User: The target is a DUF559 domain-containing protein: MYDYETANPDRYRLLKEFARKNRARMTPCEKALWEKLRKLSCGIKFRRQHPISNYIADFICLERKLIIEVDGKYHESPEQKAHDEIRTHDLEAYGYTILRFTNEDVTYNLQTVINNIKDYVLYK
The starting minibinder is: QSFYDYLDEEDKELFNAAVEYLEENHGMSRSEARNYVDKYGLEIFELAGFDNDADLFLEAVEEVLKQ

Here is the predicted structure of the unmutated complex.
Amino acid sequence: MYDYETANPDRYRLLKEFARKNRARMTPCEKALWEKLRKLSCGIKFRRQHPISNYIADFICLERKLIIEVDGKYHESPEQKAHDEIRTHDLEAYGYTILRFTNEDVTYNLQTVINNIKDYVLYK
Amino acid sequence: QSFYDYLDEEDKELFNAAVEYLEENHGMSRSEARNYVDKYGLEIFELAGFDNDADLFLEAVEEVLKQ
């Protein structure tokens, strides 16, 4: 048995469970935003908690090379900020643009967040 | 056995949708389309995110075809 391209049941189950666990870790703000993004009728599809490079994007649009991040961090150390800068650099090297919103943006101004995203994917 | 045989029912539906899509949109015979999704199906599922969404899955098929 030397077919290295044949998927196996254990890997399928592992990857499916990994995806499920990532979705289960979504914050309330991420869940609220997702319900709007999944229902967008503009023809652009988003994915959630999606692996890219060595990272997991909160939301990603492959067609527009757009990543959306909701800042779930109420407190950032200098060390965390440095890691965020490296993350941004790495994802931009893959050709992606990152739009970041705060939890407050999503909680109190969700429609504005959605409008900004739609403006990006439809016009730019 | 085959990739198809160990999928759960929701993912079998996505597999079959991808086979039909490849037949209709890429000129594959049924056997060619089934062989393709058998071979690349796990990569397609990973890219689609296991989110049980036919539109996301078919978009992932197109992305894998570009490789």
């Amino acid at each position: 048995m030397y077919d290295y391209e044949t998927a196996n049941p254990d890997r399928y189950r592992l990857l499916k469970e990994f995806a499920r666990k990532n979705r289960a870790r979504m914050t309330p703000c991420e869940k609220a935003l997702w319900e709007k993004l999944r229902k967008l009728s503009c023809g652009i599809k988003f994915r959630r908690q999606h692996p890219i490079s060595n990272y997991i994007a909160d939301f990603i649009c492959l067609e527009r090379k757009l990543i959306i991040e909701v800042d779930g961090k109420y407190h950032e150390s200098p060390e965390q900020k440095a890691h965020d800068e490296i993350r941004t650099h790495d994802l931009e090297a893959y050709g992606y643009t990152i739009l970041r919103f705060t939890n407050e943006d999503v909680t109190y101004n969700l429609q504005t967040v959605i409008n900004n995203i739609k403006d990006y994917v439809l016009y730019k | 056995q085959s990739f198809y045989d160990y999928l759960d029912e929701e993912d079998k539906e996505l597999f079959n949708a991808a086979v039909e899509y490849l037949e209709e949109n890429h000129g594959m015979s049924r056997s060619e389309a089934r062989n393709y999704v058998d071979k690349y199906g796990l990569e397609i599922f990973e890219l689609a995110g296991f989110d049980n969404d036919a539109d996301l899955f078919l978009e992932a098929v197109e992305e894998v075809l570009k490789q």
Where do they meet?

Model: Binder L42 and F50 lie against the target helix bearing Y12 and L15, while acidic binder residues pair with target R11, K16, R23, R47 and R48. All structures and binding effects here are computed rather than measured, and may be mistaken. Each trial modifies the best design so far, the template, which only an improvement replaces.

User: Does S2L make this a weaker binder?

Model: No, predicted binding is about unchanged. The loop serine has no stable partner, and leucine only grazes target E5.

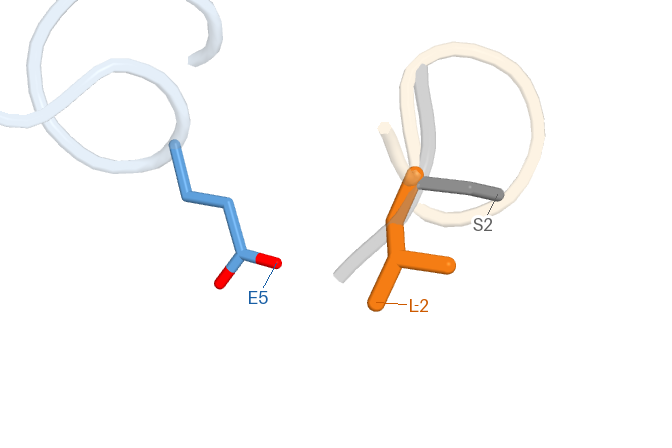
S2L near target E5, with the old side chain gray, the new one orange and target residues blue. Only one of the repeated predictions is pictured each time, with dashes for its possible hydrogen bonds; the text goes by what most predictions agree on, which may be fewer bonds.

User: True or false: A48S+E59S strengthens binding.

Model: True, predicted binding improves, and this becomes the template. In helix 3, S59 trades a salt bridge to target R47 for a hydrogen bond and removes a negative charge near target E63, although the binder's own E63 now approaches that residue. Position 48 skims R47 either way. Reduced repulsion may help, but neither substitution is tested alone.

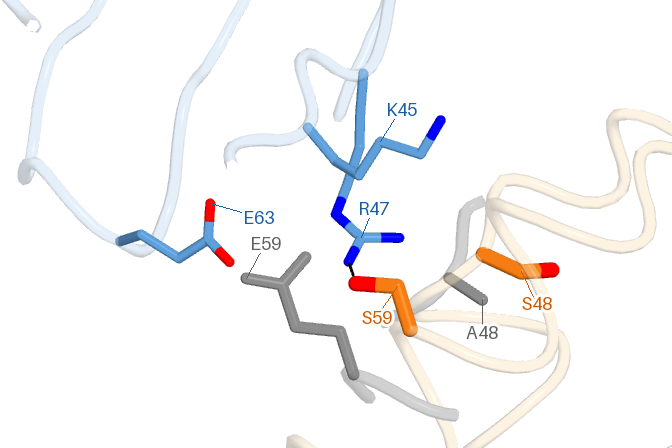
A48S+E59S with target K45, R47 and E63.

User: Does the F50Q variant retain less affinity than the template?

Model: Yes, far less is predicted. The loop phenylalanine nestles among target Y12, L15, K16 and A19. Glutamine adds hydrogen bonds to the target backbone but loses Y12, suggesting that polar contacts cannot replace a large hydrophobic ring here.

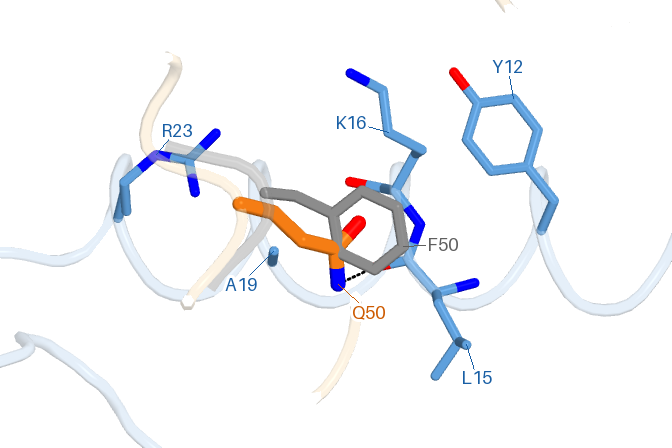
F50Q with target Y12, L15, K16, A19 and R23.

User: Does L42Y weaken binding?

Model: Yes, predicted binding is much weaker. From helix 2, leucine fits against target R11, Y12 and L15. Tyrosine may be too bulky, but the variant has no reliable placement from which to judge.

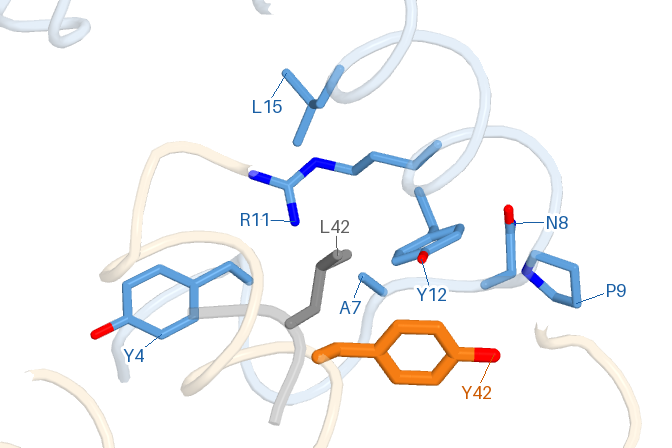
L42Y with target residues including R11, Y12 and L15.

User: True or false: D8P+L47F strengthens binding.

Model: False; modelled binding gets weaker. Proline rests on target Y12 but forfeits the loop aspartate's backbone hydrogen bond to it and its salt bridge with target K16. F47 touches target L62 as leucine does, yet loses a backbone hydrogen bond to target H50. Either substitution could be responsible.

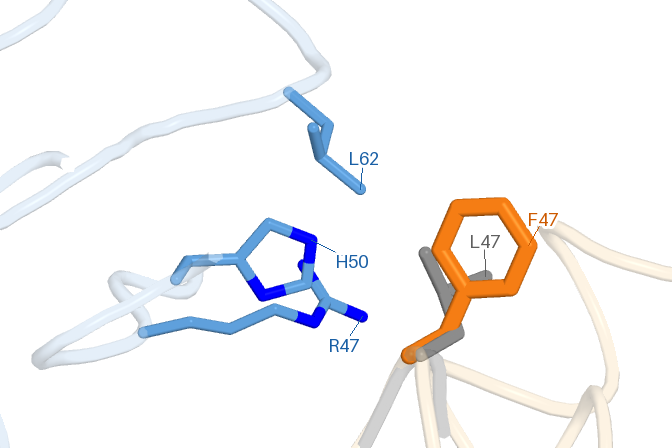
L47F with target R47, H50 and L62.

User: Does L42K+E46A retain less affinity than the template?

Model: Yes, it is expected to retain less. Lysine abandons leucine's packing on target R11, Y12 and L15. Alanine loses glutamate's salt bridge to R11 and meets target Y4 as the binder shifts. A charge plausibly suits leucine's niche poorly, though the effects are not separated.

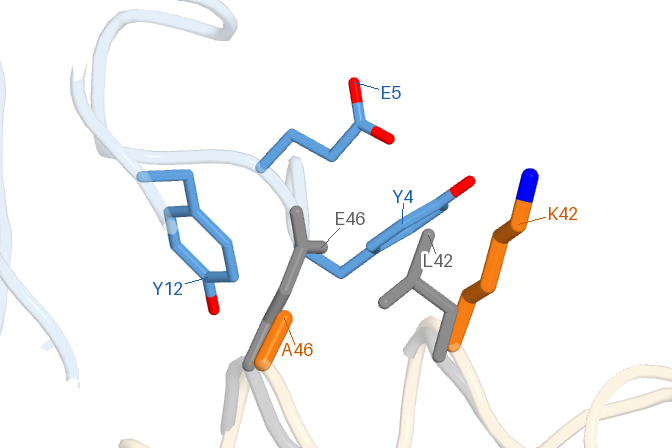
L42K+E46A with target Y4, E5 and Y12, the old binder overlaid on the new pose.

User: Does D51N+L56R make a weaker binder?

Model: Yes, far weaker by prediction, with no trustworthy docked arrangement. In the template, binder D51 pairs with target R23 and R48, and binder L56 leans on target W34. Removing an acid and adding an arginine probably clashes with this basic surface.

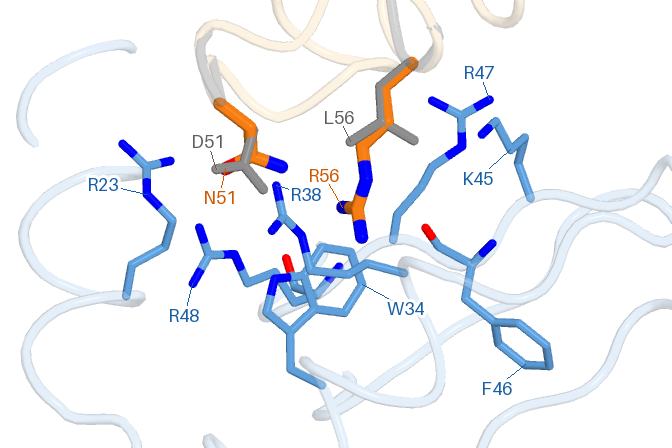
D51N+L56R overlaid on the earlier pose, with target residues including R23, W34 and R48.

User: True or false: A60S strengthens binding.

Model: True, computed binding improves, and the template takes S60. Alanine in helix 3 hardly reaches target R47, whereas serine's hydroxyl hydrogen bonds to it. Binder L56 also settles against R47, and binder E63 against target L62. These gains apparently outweigh binder L47's lost hydrogen bond to target H50.

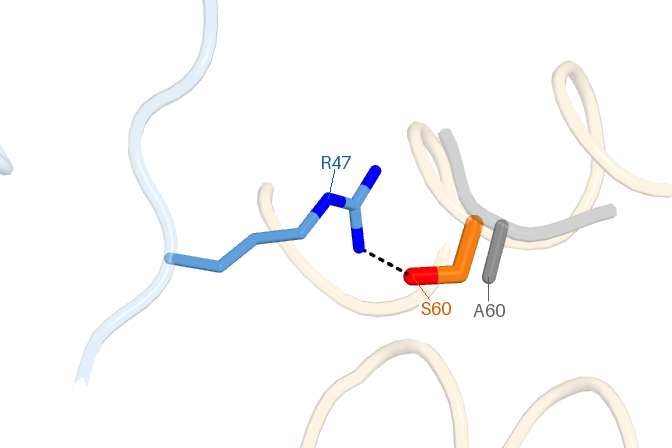
A60S with target R47.

User: Does D11E retain less affinity than the template?

Model: Yes, much less is predicted. This helix 1 acid keeps its hydrogen bond to target Y12 and salt bridge to target K16, but stops packing against Y12. Binder Y6 and D8 lose their Y12 contacts too, so the extra methylene may disturb a closely fitted cluster.

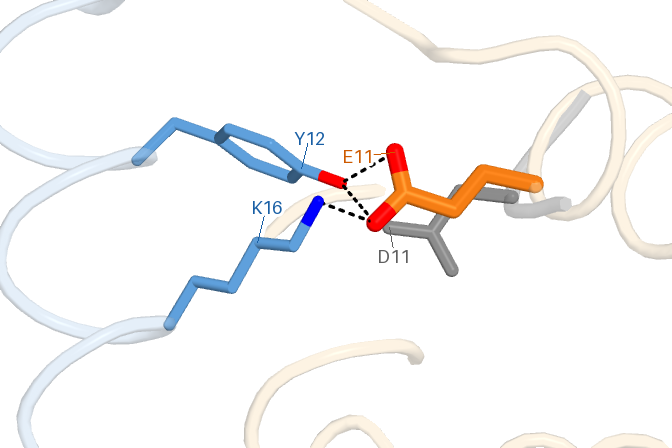
D11E with target Y12 and K16.

User: Does D8T+L47P weaken binding?

Model: Yes, predicted binding falls sharply, and the placement is uncertain. Threonine cannot reproduce aspartate's salt bridge to target K16. Proline may distort helix 2 where its backbone hydrogen bonds to target R47.

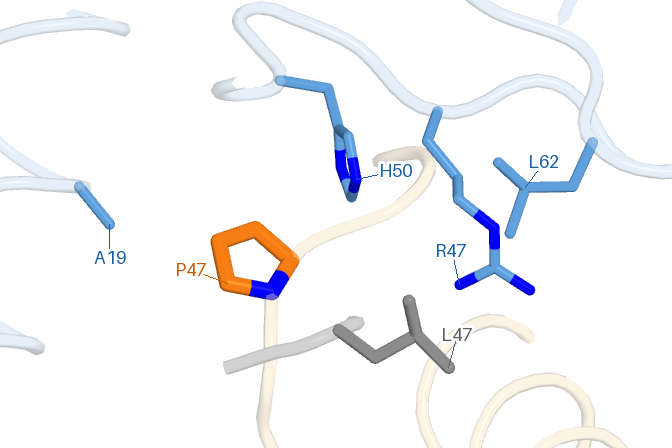
L47P overlaid on the earlier pose, with target A19, R47, H50 and L62.

User: True or false: L7R+L47A strengthens binding.

Model: False; modelled binding gets far weaker. Binder L7 rests on target Y12, but arginine finds no lasting partner. The binder shifts, and its D8 and D11 also lose contacts with Y12. A47 keeps the backbone hydrogen bond to target R47, which points tentatively to L7R.

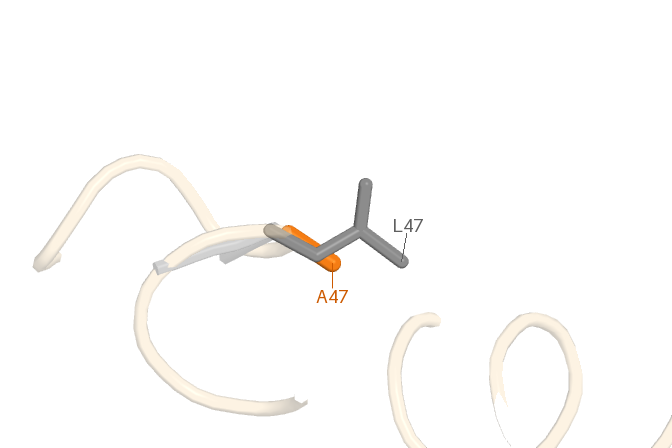
L47A, the old binder overlaid on the new pose, with no target residue close enough to draw.

User: Does L47S+S48E retain less affinity than the template?

Model: Yes, far less is expected. In the template, binder L47's backbone bonds to target R47, which binder S48 just brushes. The variant cannot be placed reliably, so contacts do not reveal the cause.

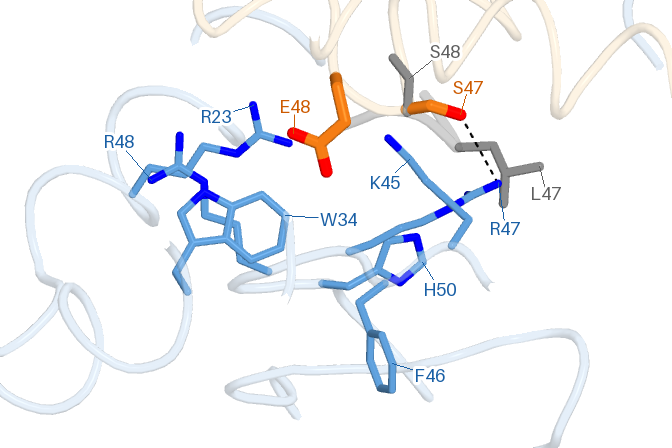
L47S+S48E with target residues including R47, R48 and H50.

User: Does L47A+E63Y make a weaker binder?

Model: No, a stronger one is predicted, and both substitutions enter the template. Binder E63 touches target L62 but sits near the like charge of target E63; tyrosine packs against both without that repulsion. A47 preserves the backbone bond to target R47, although binder S59 loses its hydrogen bond there. Tyrosine is the likelier contributor, but it is not isolated.

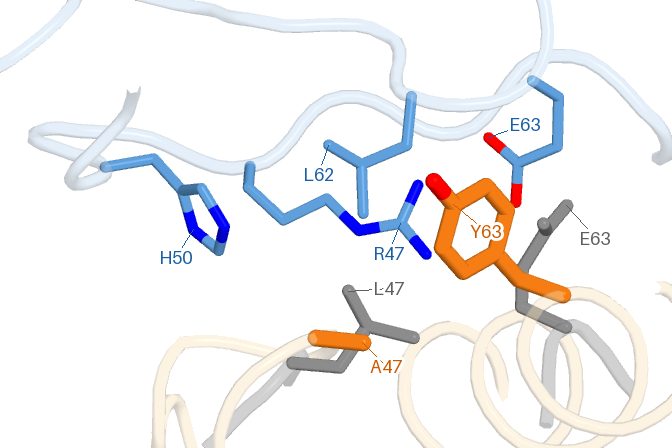
L47A+E63Y with target R47, H50, L62 and E63.

User: True or false: D55R strengthens binding.

Model: False; computed binding is essentially unchanged. Either helix 3 side chain only skirts target K45, which may be why reversing the charge matters little.

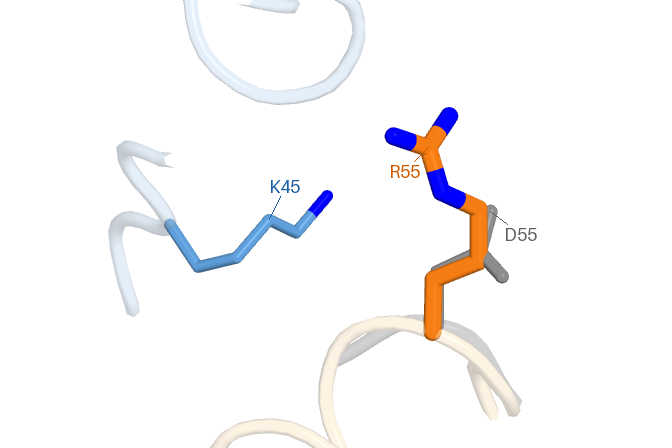
D55R with target K45.

User: Does E43D+Y63R retain less affinity than the template?

Model: Yes, the prediction is far less. Neither acid at binder position 43 engages the target steadily. Arginine keeps tyrosine's contact with target L62 but neither packs against target E63 nor forms a salt bridge with it. Losing the ring is the likelier cause.

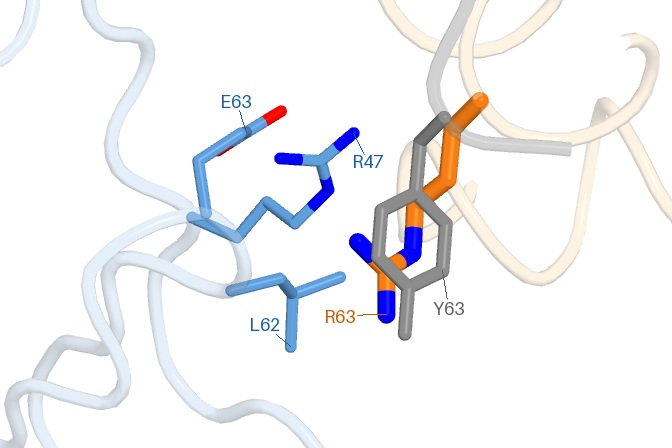
Y63R with target R47, L62 and E63.

User: Does G49Q+D51Y weaken binding?

Model: Yes, modelled binding is much weaker. Glutamine keeps glycine's backbone bond to target R23 and adds packing on target H50. Tyrosine touches target R23 and R48 without aspartate's salt bridges, and binder F50 loses its backbone bond to R23. This loop may need the charge, glycine's flexibility, or both.

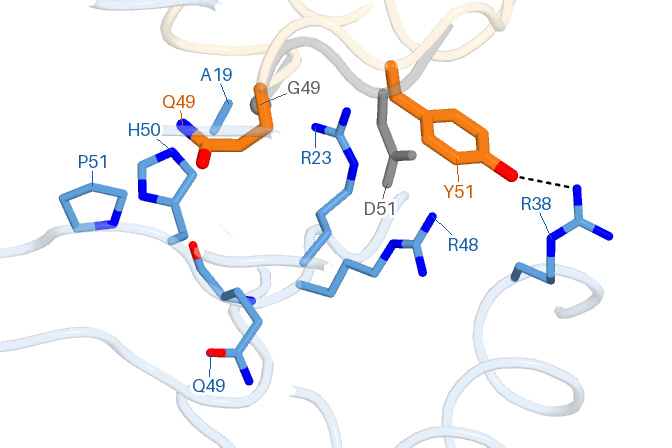
G49Q+D51Y with target residues including R23, R48 and H50.

User: True or false: E43V+E46A strengthens binding.

Model: False; predicted binding stays about level. Binder position 43 remains unengaged, while alanine gives up the salt bridge to target R11 and packing on target L15, merely brushing target H50. Binder E46 thus seems dispensable, suggesting that lysine is the main problem in L42K+E46A.

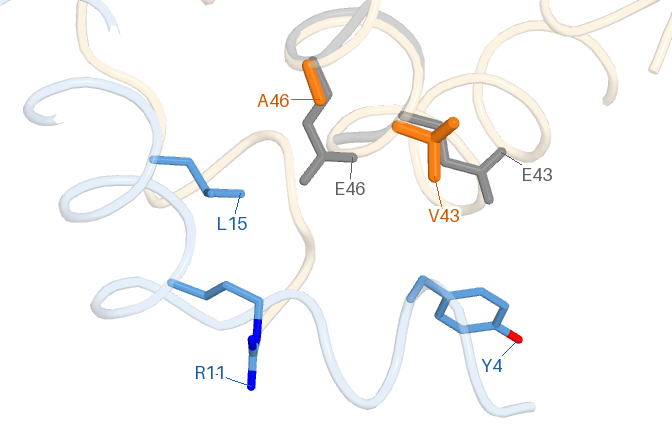
E43V+E46A with target Y4, R11 and L15.

User: Does S59Q retain less affinity than the template?

Model: No, about the same is predicted. Serine touches target K45; glutamine also reaches target I44 and E63, hydrogen bonding to E63 and the K45 backbone. The contacts do not explain why this brings no gain.

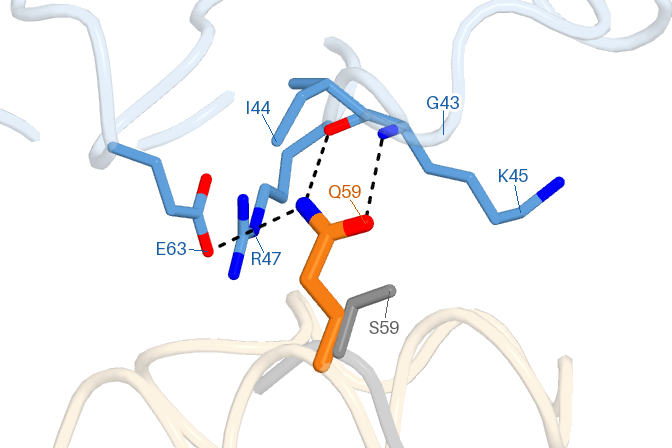
S59Q with target residues including I44, K45 and E63.

User: Which design is best overall?

Model: The one carrying L47A+A48S+E59S+A60S+E63Y, which has a confidently modelled interface and is predicted to bind far better than the start: QSFYDYLDEEDKELFNAAVEYLEENHGMSRSEARNYVDKYGLEIFEASGFDNDADLFLSSVEYVLKQ

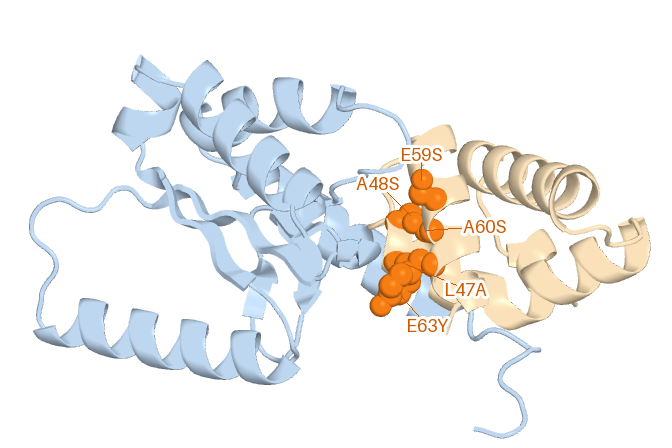
The final complex, target pale blue and binder pale orange, with side chains that differ from the start as orange spheres.

User: What does this target want from a binder?

Model: The predictions favor hydrophobic binder residues F50 and L42 against target Y12 and L15, with the short acid D11, and probably L7 and D8, around target Y12 and K16. They favor keeping binder G49 and acidic D51 by target R23 and R48, a small hydroxyl at binder position 60 for target R47, and, judging from paired substitutions, a neutral residue at 59 and an aromatic one at 63 near target E63.

Binder positions 2, 43, 46 and 55 appear tolerant, and 47 can accept alanine. The predictions argue against glutamine at 50, tyrosine or lysine at 42 and a longer acid at 11. Less certainly, they discourage removing the acids at 8 and 51, proline at 47, and arginine at 7, 56 or 63.